Designing a nanobody against CheW

A lone histidine sits beside a hydrophobic patch on the bacterial chemotaxis protein CheW, at the site this nanobody addresses. All structures and outcomes here are computed predictions, with no binding measurements behind them.

Target sequence: MGMKDIIMFEIDEERYGFPIDFVREVVEVPKIMPVPETPDFLLGIINLRGEILAVIDTKMRLGLSKTQVDDMSKLIIVESDEHKAGFLVRKLPSVIHIDEEKIVDENFSLSPKVDAKYIAGVVEEEFLVILRPEKLLSVNVD

Starting nanobody: EVQLVESGGGLVQAGGSLRLSCVASGITISSNVMAWYRQPPGNERDWVATIIIGFTKYADSVKGRFTVSRDNAKNTLYLQMNSLEPEDTATYYCWDANNRIWGQGTLVTVSS

Backbone model:
């Protein structure tokens, strides 16, 4: 019987999360410096304690509408393999503890709005879509 | 010393292919916003392609013909150029947006 820790955030009143193993920290949004001629879901770059990181509009990366950055915005710093970036969310995300047996990775009855390639699993009793951060950081998703 | 050095340019017939390289030294580019620009003779420098982390974006004029990629082990950015046209004739530059540095450029000439 295993437990899985998920950092949970909401988009349009729907619950999404990243496995905490991919998450390094959650920070206030530093000044975002736009970079021209980048994909629409890339808001720009930030300087986080001397490290330059890309900032991804999580909602747009998932194929949904654009997020407005405001004073309630937070960044979830995610790392997978050689890639590290900030994922923009609105409001402080929370950690939720999930029984691994409740995670369904196929034949969901819940019908998520995001592409299945980004979905690691669903916890139907929590209305939670667990995402695959490594796929959200990948070149091959276009 | 930090520098970007492009290579692989040359004379090629229309319809041909070239692969450009941009080798970085003094910095690691694996997570940087990197781009290719080109400057046609007598014209302004134009954006060609960008690579960020694992994402790419292309100018409309090169979509489907050019591919930007990166080899982190060699600290090298690539531009694979296929189906070259005379309009692709330009000096091609590598750009690191994080450090705001340009390479010296490599000349590509596409003959009809």

Numbering is sequential along each chain, not by an antibody scheme. Initially, the binder's CDR2 loop lays I52, I53 and F55 across the patch, while its W47, T50 and K57 meet the target loop from E37 to P39. Each trial mutates the parent sequence, meaning the best binder so far.

1. What does K57->N do in CDR2? Prediction: The design ranks worse. Lysine lies against target T38 and P39 and hydrogen-bonds to the T38 backbone. Asparagine may be too short to do the same, but the mutant cannot be placed reliably, so its contacts are unknown.

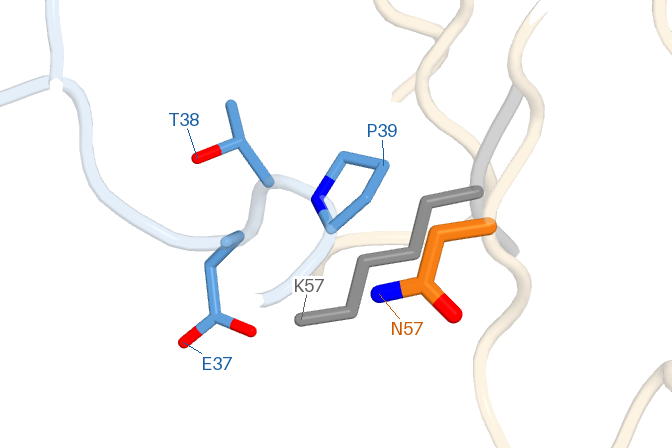
K57->N near target E37, T38 and P39, with the old side chain gray, the new one orange and target residues blue. Throughout, dashed lines are the polar contacts of just the one model drawn; only those that persist from model to model count as bonds in the text.

2. How does S31->R fare in CDR1? Prediction: The ranking is essentially unchanged, and the parent sequence stays. Serine only grazes target E82. Arginine could in principle pair with that acid, but the modelled complex is too uncertain to tell.

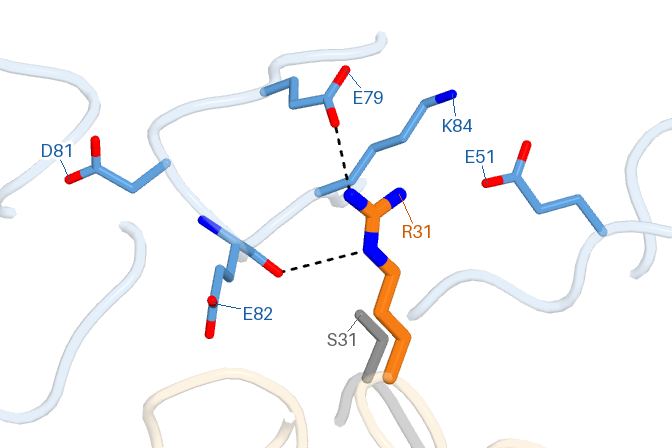
S31->R near target E79, D81, E82 and K84.

3. What follows from I52->F in CDR2? Prediction: The modelled interface improves, and the mutation is kept. Isoleucine touches target L42 and A54; phenylalanine also reaches F41 and I56, probably burying more of the hydrophobic patch. Elsewhere, binder K57 gains a salt bridge to target E37, while binder F55 loses target L137.

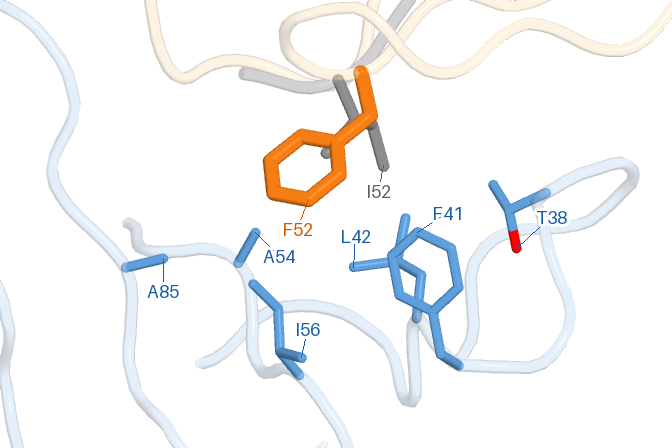
I52->F among target F41, L42, A54 and I56.

4. What is the effect of S31->K? Prediction: It is expected to hurt. In this parent sequence, serine hydrogen-bonds to the backbone of target E82 and K84. Lysine trades that for a salt bridge with target E79, and the bridge from binder K57 to target E37 disappears. An exposed charge pair may be poor compensation for close backbone bonding.

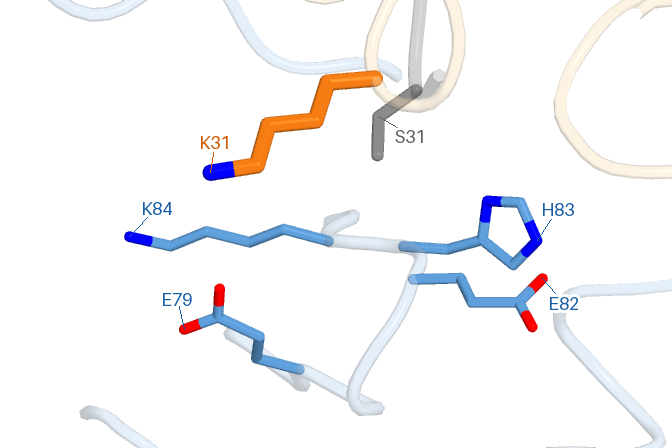
S31->K beside target E79, E82, H83 and K84.

5. What happens with F52->L? Prediction: The nanobody is far less likely to bind, by the model. The ring spans target F41, L42, A54 and I56, whereas leucine yields no dependable binding geometry. Lost packing is a plausible cause in this version of the loop, though no new contacts are available to confirm it.

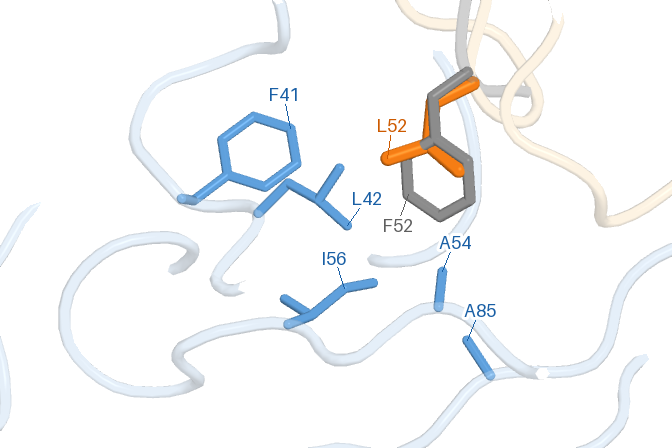
F52->L among target F41, L42, A54 and I56.

6. How does S31->N compare? Prediction: It ranks better and joins the parent sequence. Asparagine keeps serine's hydrogen bond to the target K84 backbone, gives up the one to E82, and rests against H83 and K84. Its compact amide seems to combine bonding with packing. Binder K57 also regains its bond to the target T38 backbone.

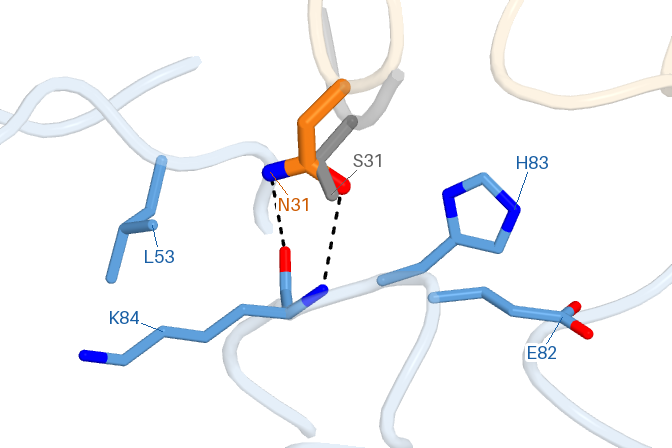
S31->N beside target E82, H83 and K84.

7. What comes of N31->S + F52->W? Prediction: The net effect is about neutral, and neither mutation is kept. Serine bonds to target H83 and the E82 backbone instead of K84. Tryptophan retains phenylalanine's contacts and adds target F41, A85 and L137. Since serine ranks below asparagine in trial 6, the larger ring may be offsetting a loss, but it is not tested alone.

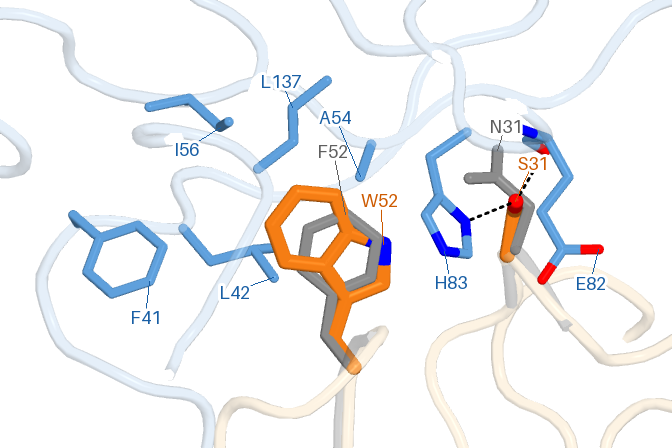
N31->S + F52->W with target F41, L42, I56, E82, H83 and L137.

8. Does S30->A matter in CDR1? Prediction: The design ranks worse. Serine and alanine both merely brush target H83. A hydroxyl is removed, but the contacts do not explain the decline.

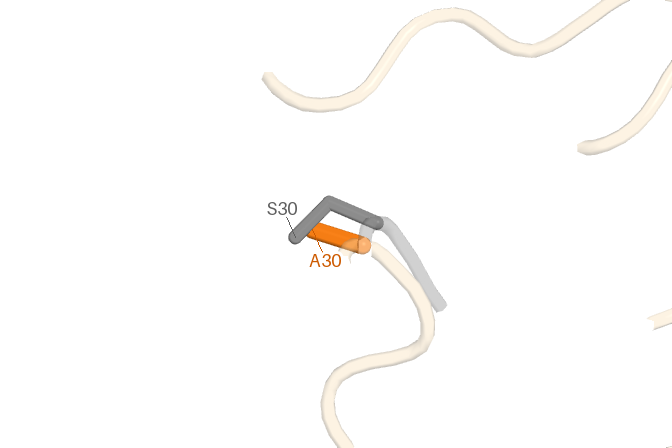
S30->A, with no target residue close enough to be drawn.

9. What does I53->V bring to CDR2? Prediction: The modelled interface deteriorates. Valine still touches target H83 and L137, but binder F52 shifts from target A54 and I56 toward P39 and F41. The shorter side chain may seat the loop less well, despite a new backbone hydrogen bond between binder G54 and target L137.

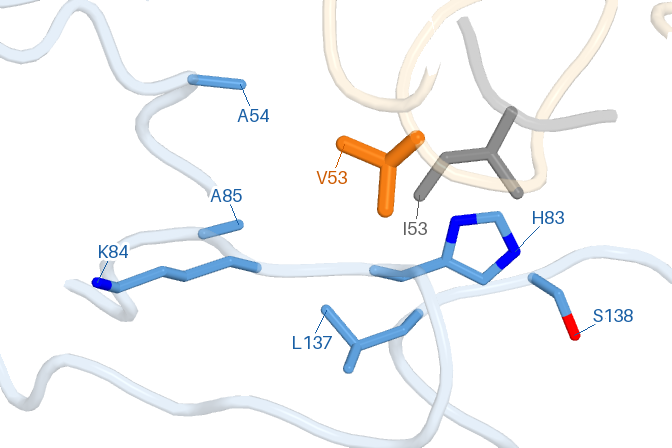
I53->V near target A54, H83, A85 and L137.

10. How does F55->E + A97->I turn out? Prediction: The pair is expected to hurt. Phenylalanine lies against target F41, R61 and S138; glutamate touches P39 and F41 and forms a salt bridge with R61. In CDR3, binder position 97 contacts target V35 either way. The charge pair may not repay the loss of the ring, although neither mutation can be blamed separately.

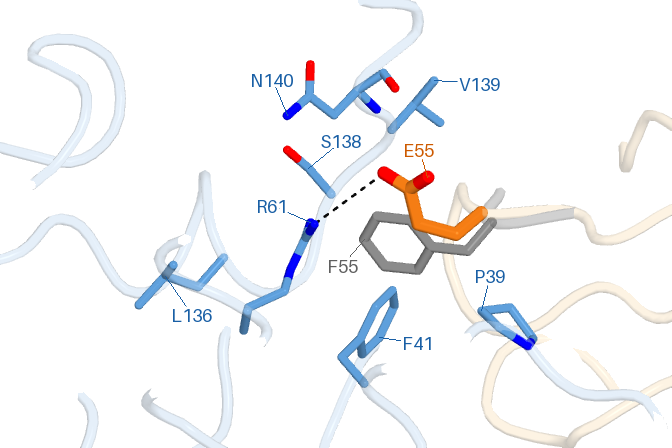
F55->E near target P39, F41, R61 and S138.

11. What about N31->K + F55->A? Prediction: Binding becomes less likely, by the model. Lysine leaves target H83 and K84 for E82, losing the backbone hydrogen bond. Alanine touches target P39 and F41 but no longer R61 or S138. Either could contribute, and lysine at 31 also fares poorly alone in trial 4.

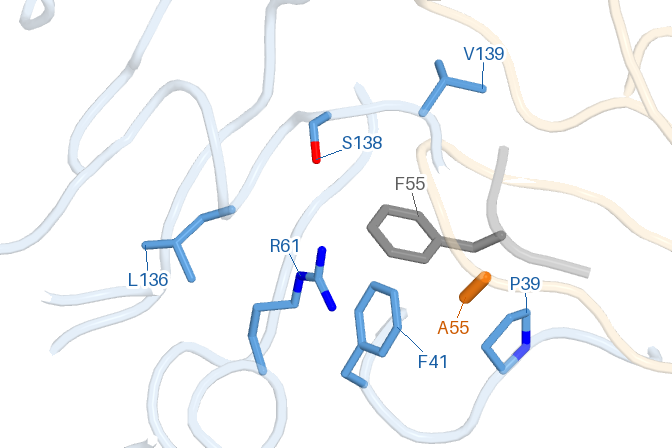
F55->A near target P39, F41, R61 and S138.

12. What is the result of G54->L in CDR2? Prediction: The design ranks far worse. Glycine scarcely reaches target V139, while leucine presses against S138, and binder N98 loses its hydrogen bond to the backbone of target I52. The loop may need glycine's small size or its freedom to adopt unusual backbone angles.

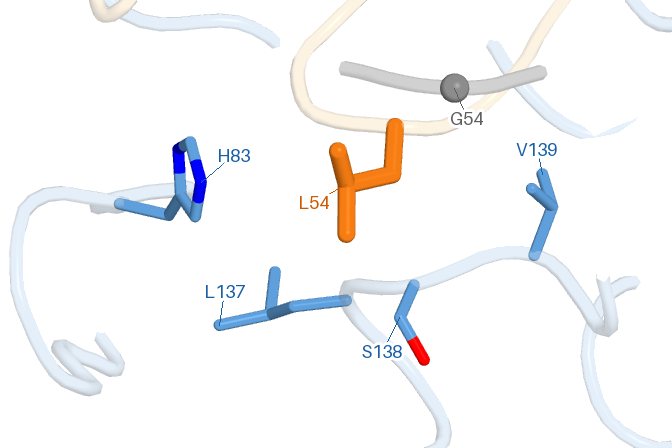
G54->L beside target H83, L137, S138 and V139.

13. Where does F52->V + I53->L lead? Prediction: The modelled interface improves greatly, and both mutations enter the parent sequence. Valine keeps only target L42, giving up A54 and I56. Leucine retains target H83 and L137 and adds I56 and A85. The backbone of binder G54 now hydrogen-bonds to target H83 and to the backbones of L137 and V139. Redistributing the hydrophobic bulk may let the loop settle closer, but the credit belongs to the pair.

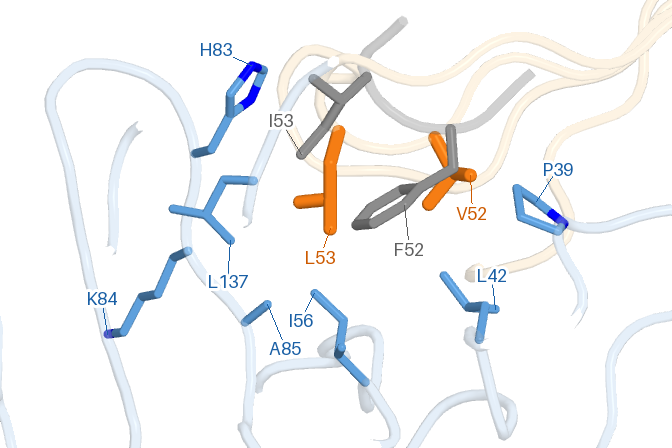
F52->V + I53->L among target L42, I56, H83, A85 and L137.

14. What changes with L53->F? Prediction: The predicted effect is strongly negative. The ring keeps target H83, A85 and L137 but exchanges I56 for A54, and binder G54 loses its hydrogen bonds to the target. The extra bulk probably props the loop away from those partners.

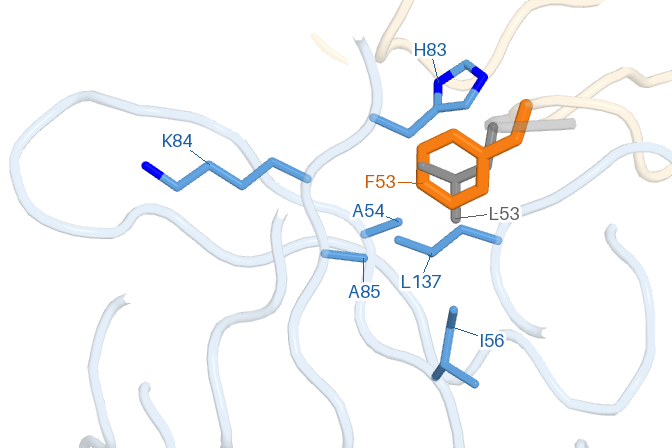
L53->F among target A54, I56, H83, A85 and L137.

15. How does the design respond to G54->A? Prediction: It ranks worse. Alanine touches target S138 in place of glycine's hydrogen bonds to H83, L137 and V139. Binder L53 loses target L137, and binder N98 loses its bond to target I52. Even a methyl group appears to disturb the fit.

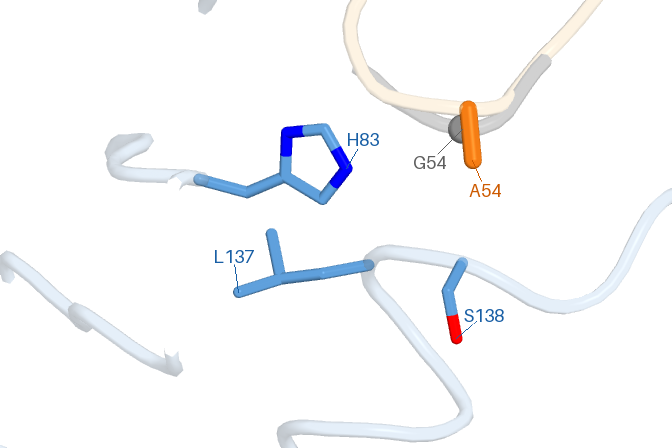
G54->A beside target H83, L137 and S138.

The best design overall comes from trial 13. It carries S31->N + I52->V + I53->L relative to the start, ranks far better than that sequence, and has a confidently predicted interface.

Final nanobody: EVQLVESGGGLVQAGGSLRLSCVASGITISNNVMAWYRQPPGNERDWVATIVLGFTKYADSVKGRFTVSRDNAKNTLYLQMNSLEPEDTATYYCWDANNRIWGQGTLVTVSS

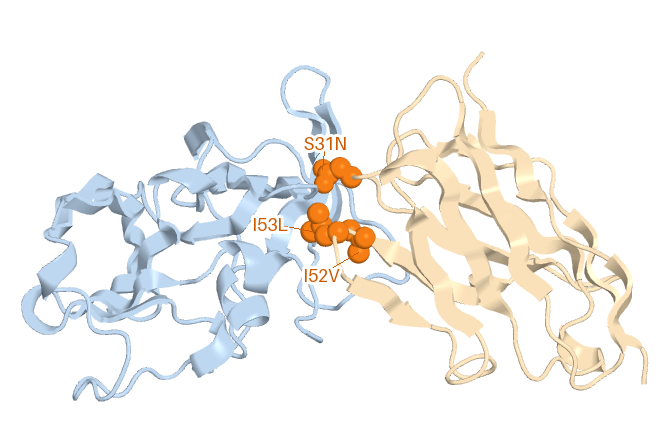
The final complex, with the target pale blue, the binder pale orange and side chains that differ from the start as orange spheres.

The predictions favor a binder whose CDR2 covers CheW's hydrophobic patch while bringing its own backbone within hydrogen-bonding reach. Binder positions 52 and 53 are best chosen together: valine on target L42, and leucine among target I56, H83, A85 and L137. Glycine is preferred at binder position 54, where its backbone bonds to the target. The favored design also keeps the F55 ring against target F41 and R61, although replacements there are tested only alongside other mutations.

Around this core, the model favors a compact amide at binder position 31 for the target K84 backbone, serine at 30, and lysine at 57 for target E37 and T38. Binder W47, T50 and N98 also make contacts but are never varied. The changes to avoid, on these predictions, are a side chain at 54, valine or phenylalanine at 53, leucine at 52 next to I53, and giving up close packing or backbone hydrogen bonds for a new salt bridge.